The target is an archaeal type IV toxin-antitoxin system AbiEi family antitoxin domain-containing protein.

Target sequence: MSKLKITEEVLKAVESSPFGIASLEVLGSLQLCSFPTLKTTISRLNRAGRIIRVKRGVYSATPVRDPYALAQAIFGGYVGFSGALYLHKLNTEMPFTIIIVTPHLSKTRSFGEYEFRAVALGDRAVGFERLGNCNVSTRAKTLFDCLYLPHYSIEGQKLVEAFSQAKLERKEWKEFEYYVKKFAGKKAAVDMFEVKKLIQRS

Starting nanobody, numbered sequentially along the chain: EVQLVESGGGQVETGGSLRLSCQASGSTSDLNLMAWFRQRPGKEREFVATIFNILGLITYGSSVKGRFTISRDNAKSTVYLQMNSLKPEDTAVYYCYAKSDDGESWGQGTQVTVSS

A model of the two together, with the target as the first chain:
């Protein structure tokens, strides 16, 4: 296969991968060419801007097709905070910074117009569900995390308005209260229960 | 305990503006929120605006949203209520309120009168 043919086939393989994201290992398993030739081809495509190296051995098509899937592929956790608000349709504005909650990784990466941020929450890195193409904090966990670490949230008034309109169910409020009791300090817990009351009265 | 002193009330014509102040003293480090309530003639006390310690969250009663602005000066332990586009219906005694770990505190109230 000519170098031009190999280059086109490798590019198409990246573009055809789930979410336009491919590992070097998976690309190698396709046996399009020798592994040294694959690595050279990938390096050339990346330097030319035809694909983006997102971390060692992982590449994305350009432009980024699904920034949430990309962030999750990079960091392995679940979408939280403003991204979770967007994916749950609690906020109509897509966030510029996409936050992945992890147990222990804290790291920031930038690709194109997106900032991807891993936030380590230790034993608080719980309370997620499958939503479409990614793992996302539940609505209850999203509220807790946004109150606990507001730097990663949307503006506080918008947060309250969003959850007032969401009309969380009794089970979801019990889940929120569980996180407050388990993870918040005494003063923060009092404040978070006041916010719950405010949301429910609306 | 927290003591609250309101000021800034008075008389103004319809469409006018007033700025109320509420200075908190005492155990102010434990405040969870400060708020304004009002009592119109012959009516029960009603919510006007709150500013929470958490996130600096602010909420307004529906009748004042867009016209009133609550703000805070943490250095002075003071909360303000900027009242714009005043209507005769805004005539009331305005009360400052604070909630802390130790309980609730109310100010003595300040009269606002909006003439036609």
């Amino acid at each position: 296969m000519s170098k031009l043919k190999i280059t086109e086939e490798v590019l198409k393989a990246v573009e055809s991968s789930p979410f336009g994201i491919a590992s070097l290992e998976v690309l190698g398993s396709l046996q399009l060419c020798s592994f040294p030739t694959l690595k050279t081809t990938i390096s050339r495509l990346n330097r030319a801007g035809r694909i983006i190296r997102v971390k060692r051995g992982v590449y994305s098509a350009t432009p980024v097709r699904d920034p949430y899937a990309l962030a999750q592929a990079i960091f392995g956790g679940y979408v939280g905070f403003s991204g979770a608000l967007y994916l749950h349709k609690l906020n109509t504005e897509m966030p510029f910074t996409i936050i992945i909650v992890t147990p222990h990784l804290s790291k920031t990466r930038s690709f194109g117009e997106y900032e991807f941020r891993a936030v380590a929450l230790g034993d608080r890195a719980v309370g997620f569900e499958r939503l479409g193409n990614c793992n996302v904090s539940t609505r209850a966990k999203t509220l807790f995390d946004c109150l606990y670490l507001p730097h990663y949230s949307i503006e506080g008034q918008k947060l309250v308005e969003a959850f007032s309109q969401a009309k969380l169910e009794r089970k979801e409020w019990k889940e929120f209260e569980y996180y407050v009791k388990k993870f918040a300090g005494k003063k923060a817990a009092v404040d978070m229960f006041e916010v719950k009351k405010l949301i429910q009265r609306s | 305990e927290v003591q609250l002193v309101e000021s800034g009330g008075g008389q103004v014509e319809t469409g006018g503006s007033l700025r109320l102040s509420c200075q908190a003293s005492g155990s102010t480090s434990d405040l969870n929120l400060m708020a304004w309530f009002r009592q119109r003639p012959g009516k029960e006390r009603e919510f006007v605006a709150t500013i929470f310690n958490i996130l600096g969250l602010i909420t307004y009663g529906s009748s004042v949203k867009g016209r009133f602005t609550i703000s805070r000066d943490n250095a002075k332990s003071t909360v303000y209520l900027q009242m714009n586009s005043l209507k005769p219906e805004d005539t009331a005694v305005y009360y400052c309120y604070a909630k802390s770990d130790d309980g609730e505190s109310w100010g003595q109230g300040t009269q606002v009168t909006v003439s036609s």

All structures and outcomes here are model predictions, untested by experiment.

## Trial 1

Q: Does L55Y/T59V, in the nanobody's CDR2, compromise predicted recognition of the target?

A: No, predicted recognition is essentially unaffected, and the start remains the running best. Tyr55 adds target Leu147 and Tyr148 to leucine's contact with Pro150, while Val59 reaches Val160 as well as Leu198. The loss of binder Ile58's backbone hydrogen bond to target Gln157 may offset these gains.

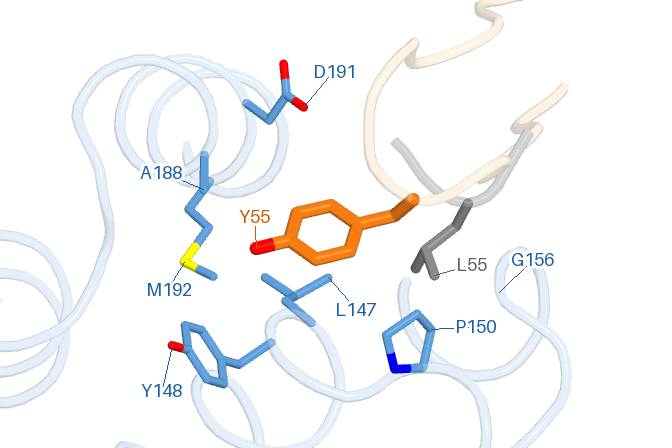
L55Y near Leu147, Tyr148 and Pro150, with the old side chain gray, the new one orange and target residues blue. Only one of the repeated predictions is pictured each time, with dashes for its possible hydrogen bonds; the text follows the consensus of the predictions, so the two can differ.

## Trial 2

Q: Rate N32E/F52M: helps, hurts, or neutral?

A: It hurts predicted binding and is dropped. Originally, CDR1's Asn32 hydrogen-bonds to target Asp191 and CDR2's Phe52 rests against Leu198. The variant cannot be placed reliably, so repulsion between Glu32 and Asp191, or the missing ring, are only possible explanations.

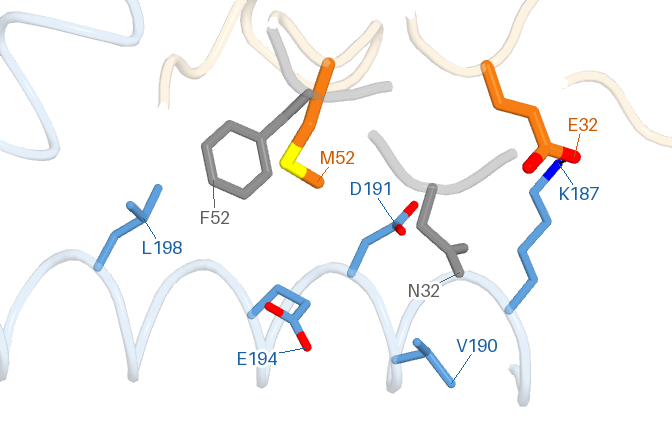
N32E/F52M with target Asp191, Glu194 and Leu198.

## Trial 3

Q: Any predicted binding penalty from I58M/T59I?

A: None; it's a large predicted bonus, and this becomes the running best. Where Thr59 met only target Leu198, Ile59 also touches Gln157 and Val160, plausibly suiting this largely nonpolar patch. Met58 merely grazes Gln157, without the earlier backbone hydrogen bond.

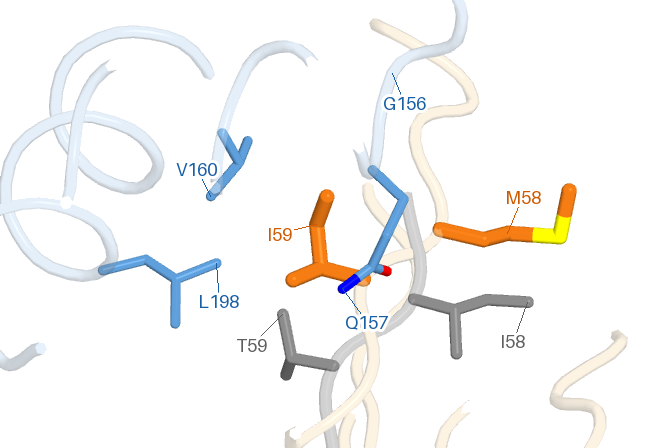
I58M/T59I with target Gln157, Val160 and Leu198.

## Trial 4

Q: Does M58I compromise predicted recognition?

A: No, predicted recognition improves, and the edit is kept. Either side chain only brushes target Gln157, so local contacts don't explain the gain, though binder Asn32 acquires a hydrogen bond to target Lys187's backbone. The running best now differs from the start only by T59I, isolating that edit's benefit.

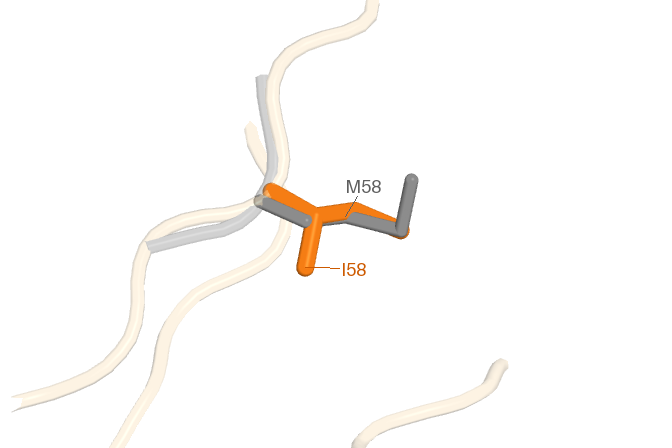
M58I, with no target residue close enough to draw.

## Trial 5

Q: Rate I54M/L55W, in CDR2: helps, hurts, or neutral?

A: It hurts in the model and is set aside. Met54 keeps target Asp191 but gives up isoleucine's contacts with Lys187 and Ala188. Trp55 retains Leu147 and reaches Pro150, but loses Met192 and leucine's backbone hydrogen bond to Asp191. The bulky ring may displace the loop.

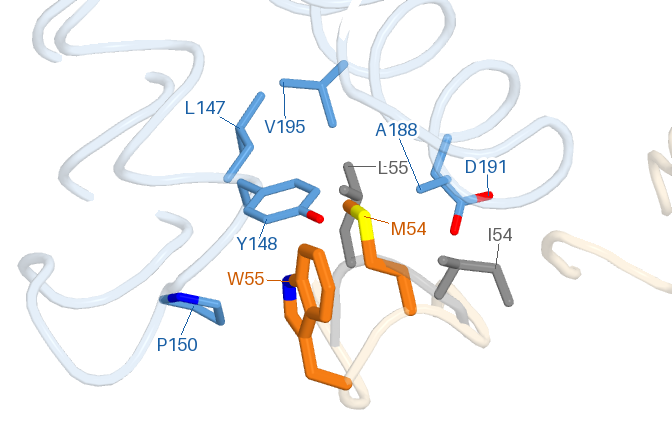
I54M/L55W near target Leu147, Pro150 and Asp191, with the old binder laid onto the new pose.

## Trial 6

Q: Any predicted binding penalty from I54Q?

A: None, and no predicted bonus either, so Ile54 stays. Glutamine preserves the contacts with target Lys187, Ala188 and Asp191, including the backbone hydrogen bond to Asp191. This position apparently need not be hydrophobic.

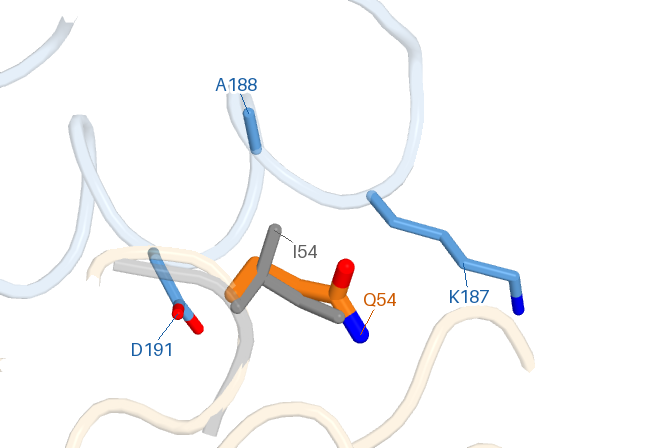
I54Q with target Lys187, Ala188 and Asp191.

## Trial 7

Q: Does N32Y/I58G compromise predicted recognition?

A: Yes, severely in the model, and the pair is discarded. Tyr32 keeps target Val190 and reaches Glu194, but forfeits asparagine's hydrogen bond to Lys187's backbone. Binder Leu33 and Lys99 stop nestling against Glu194. Gly58, like isoleucine, hardly meets the target, though it could loosen CDR2.

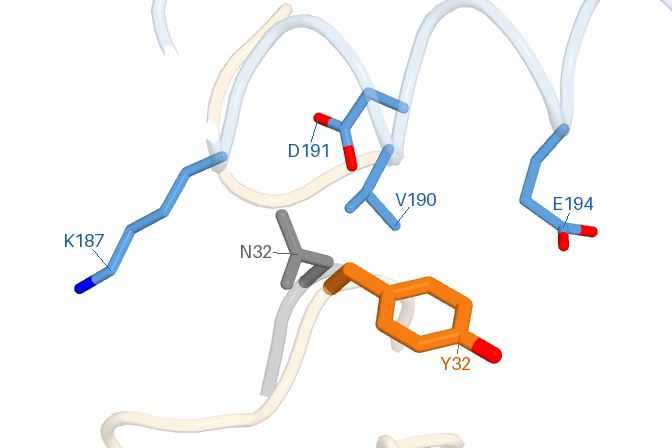
N32Y with target Lys187, Val190 and Glu194.

## Trial 8

Q: Rate I59N: helps, hurts, or neutral?

A: It hurts predicted binding badly, so Ile59 stays. Asparagine keeps target Leu198 but loses Gln157 and Val160. The pose shifts, and binder Phe47 comes away from Leu198. A polar amide probably cannot replace isoleucine against this hydrophobic surface.

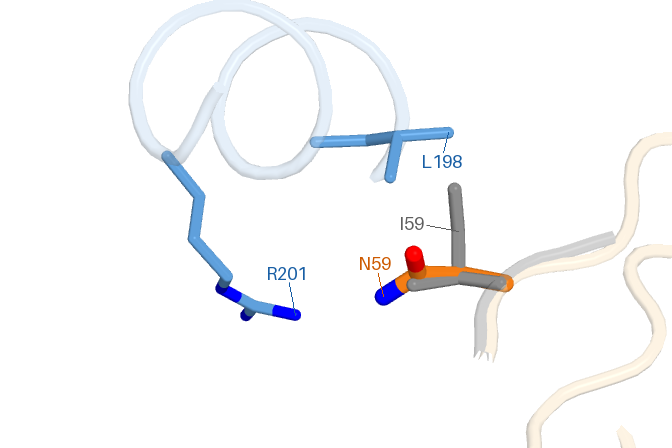
I59N near target Leu198 and Arg201, with the old binder laid onto the new pose.

## Trial 9

Q: Any predicted binding penalty from L57A/I58N/D101N?

A: Yes, a heavy predicted penalty, and nothing is retained. Leu57 lay against target Gly156, whereas alanine only skims it and Glu155. Position 58 remains peripheral. CDR3's Asp101 grazed Lys187 and Val190, but Asn101 has no lasting contact. Lost bulk or lost attraction to lysine could each contribute.

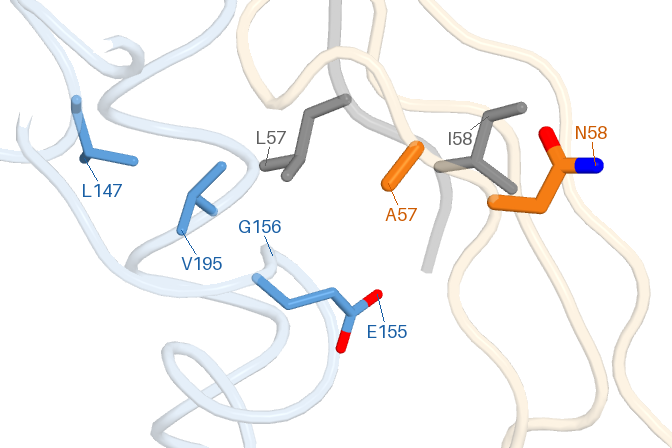
L57A/I58N with target Glu155 and Gly156.

## Trial 10

Q: Does F52N/D101Y compromise predicted recognition?

A: Yes, predicted recognition suffers greatly, and the running best stands. Phe52 spans target Asp191, Glu194, Val195 and Leu198, while asparagine reaches only Asp191. Tyr101 settles against Lys186 and Val190, but binder Lys99 loses its salt bridge to Glu194. Uncovering the hydrophobic residues is a likely cost.

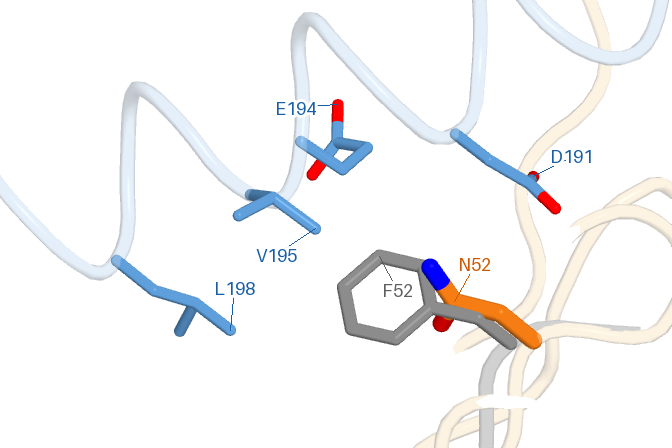
F52N with target Asp191, Glu194, Val195 and Leu198.

## Trial 11

Q: Rate I54G: helps, hurts, or neutral?

A: Neutral for predicted binding, and it is not adopted. Glycine sheds isoleucine's packing against target Lys187, Ala188 and Asp191 but keeps the backbone hydrogen bond to Asp191. Binder Asn32 and Leu55 pick up Lys187 and Ala188, respectively, which may make the side chain dispensable.

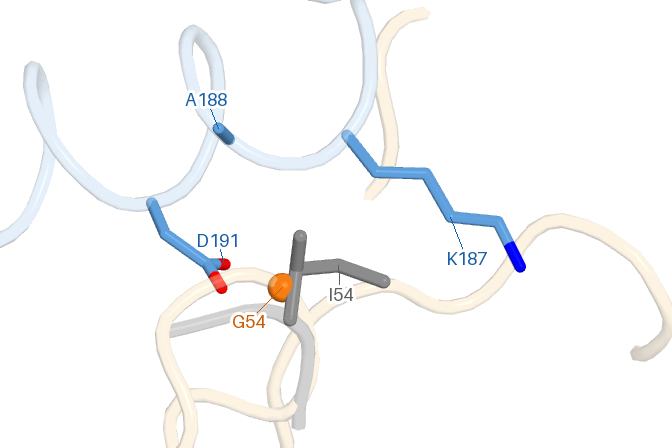
I54G with target Lys187, Ala188 and Asp191.

## Trial 12

Q: Any predicted binding penalty from L57W/Y97R/K99L?

A: None; it's a predicted bonus, giving a new running best. Trp57 extends beyond target Gly156 to Leu147, Pro150 and Leu159, a nonpolar surface suited to a broad ring. In CDR3, Arg97 forms a salt bridge to Glu194, which tyrosine only brushed. Leu99 surrenders lysine's bridge but lies against Val190 and Glu194. The positive charge thus moves, though it stays near target Lys197. No edit can be credited alone.

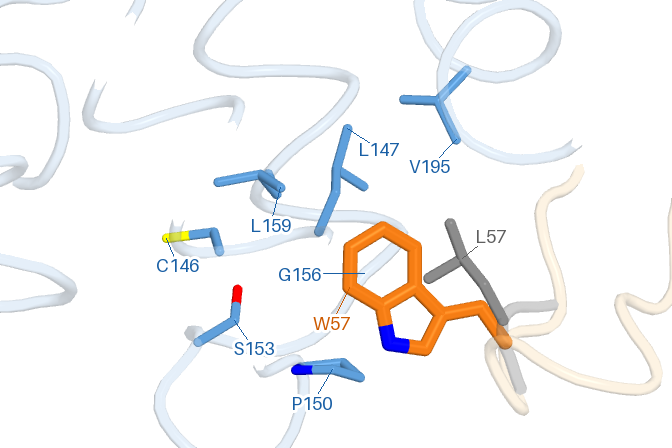
L57W with target Leu147, Pro150, Gly156 and Leu159.

## Trial 13

Q: Does F52D/W57Y compromise predicted recognition?

A: Yes, predicted recognition is badly compromised, and both edits are dropped. No dependable pose emerges. Aspartate would put negative charge where phenylalanine met target Asp191 and Glu194, and tyrosine may cover less of tryptophan's patch around Leu147 and Pro150.

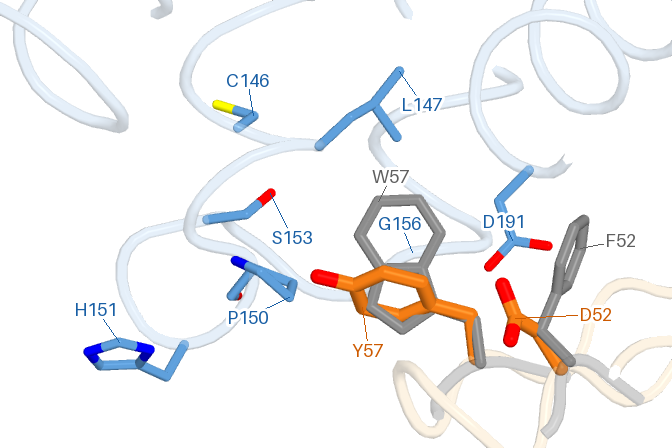
F52D/W57Y near target Leu147, Pro150 and Asp191, with the variant laid onto the earlier design's pose.

## Trial 14

Q: Rate F52H: helps, hurts, or neutral?

A: It hurts predicted binding greatly, so Phe52 stays. The model finds no convincing placement. Histidine is aromatic but smaller and more polar, which suggests that target Val195 and Leu198 need a hydrophobic partner.

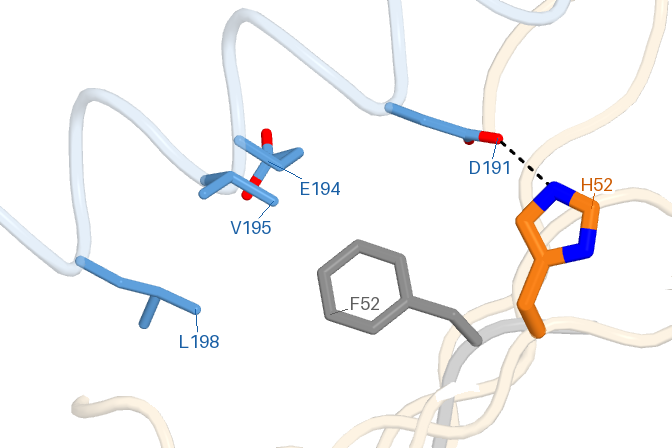
F52H with target Asp191, Glu194, Val195 and Leu198.

## Trial 15

Q: Any predicted binding penalty from L31W/F52W?

A: Yes, a predicted penalty, leaving the running best unchanged. CDR1's Trp31, like leucine, scarcely reaches target Lys187. Trp52 keeps Val195 and Leu198 and hydrogen-bonds to Asp191, but loses Glu194. Binder Leu55's backbone bond to Asp191 also disappears, perhaps because the larger ring nudges the loop.

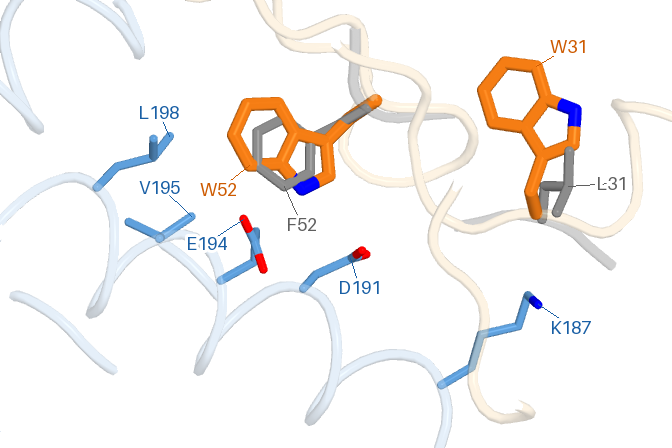
L31W/F52W with target Lys187, Asp191, Val195 and Leu198.

## Trial 16

Q: Does F52M/L55N compromise predicted recognition?

A: Yes, predicted recognition declines, and neither edit is kept. Met52 holds target Asp191 and Glu194 but loses Val195 and Leu198. Asn55 retains Pro150, without leucine's Leu147 contact or backbone bond to Asp191. CDR1's hydrogen bonds to Lys187 vanish too. Reduced hydrophobic coverage may be responsible.

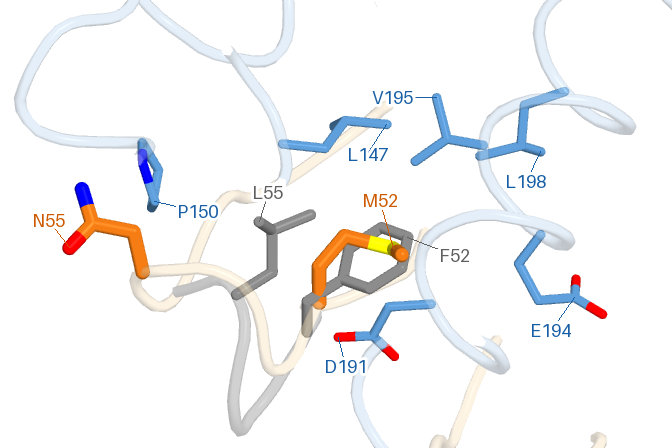
F52M/L55N with target Leu147, Pro150, Val195 and Leu198.

## Trial 17

Q: Rate T50L/W57H, in CDR2: helps, hurts, or neutral?

A: It hurts predicted binding severely and is discarded, with no trustworthy pose to inspect. Histidine may be too small and polar for tryptophan's site by target Leu147, Pro150 and Leu159. Thr50 had no persistent target contact, but leucine there could disturb the nanobody itself.

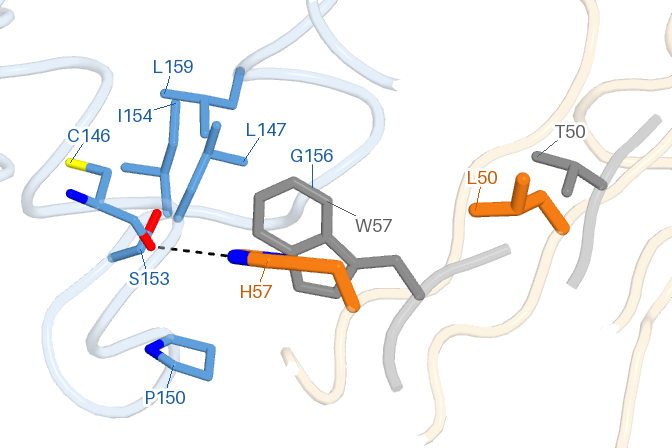
T50L/W57H with target Leu147, Pro150, Gly156 and Leu159.

## What this target wants

The overall best comes from trial 12 and carries L57W/T59I/Y97R/K99L. It is predicted to bind far better than the start, with a confidently modelled interface.

Final sequence: EVQLVESGGGQVETGGSLRLSCQASGSTSDLNLMAWFRQRPGKEREFVATIFNILGWIIYGSSVKGRFTISRDNAKSTVYLQMNSLKPEDTAVYYCRALSDDGESWGQGTQVTVSS

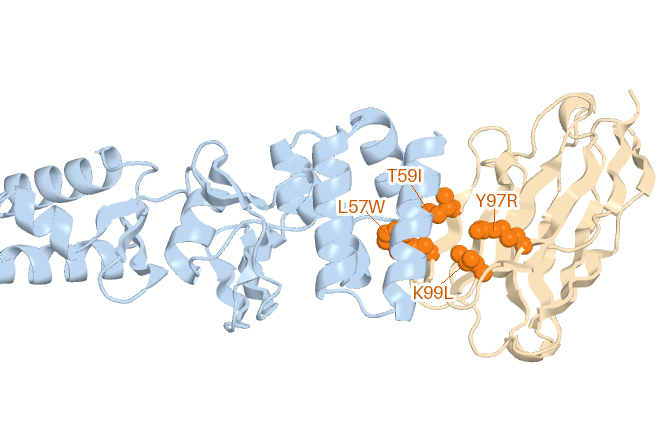
The final complex, with the target pale blue, the binder pale orange and side chains that differ from the start as orange spheres.

The predictions favor a hydrophobic CDR2: isoleucine at 59 against target Val160 and Leu198, and phenylalanine at 52 across Val195 and Leu198. They also favor tryptophan at 57 alongside Leu55, covering Leu147 and Pro150, although Trp57's benefit is seen only together with Arg97 and Leu99.

Polar contacts surround this core in the model. Binder Asn32 hydrogen-bonds to target Lys187 and Asp191, and Leu55's backbone bonds to Asp191. Salt bridges join binder Arg97 to Glu194, Asp101 to Lys187 and framework Lys65 to Glu161.

Position 54 tolerates glutamine or glycine, at least before Trp57 arrives. The predictions argue against asparagine at 59 and against replacing Phe52, since every variant that does so fares worse. More tentatively, because other edits accompany them, they discourage smaller side chains at 57, glutamate or tyrosine at 32, and glycine or asparagine at 58.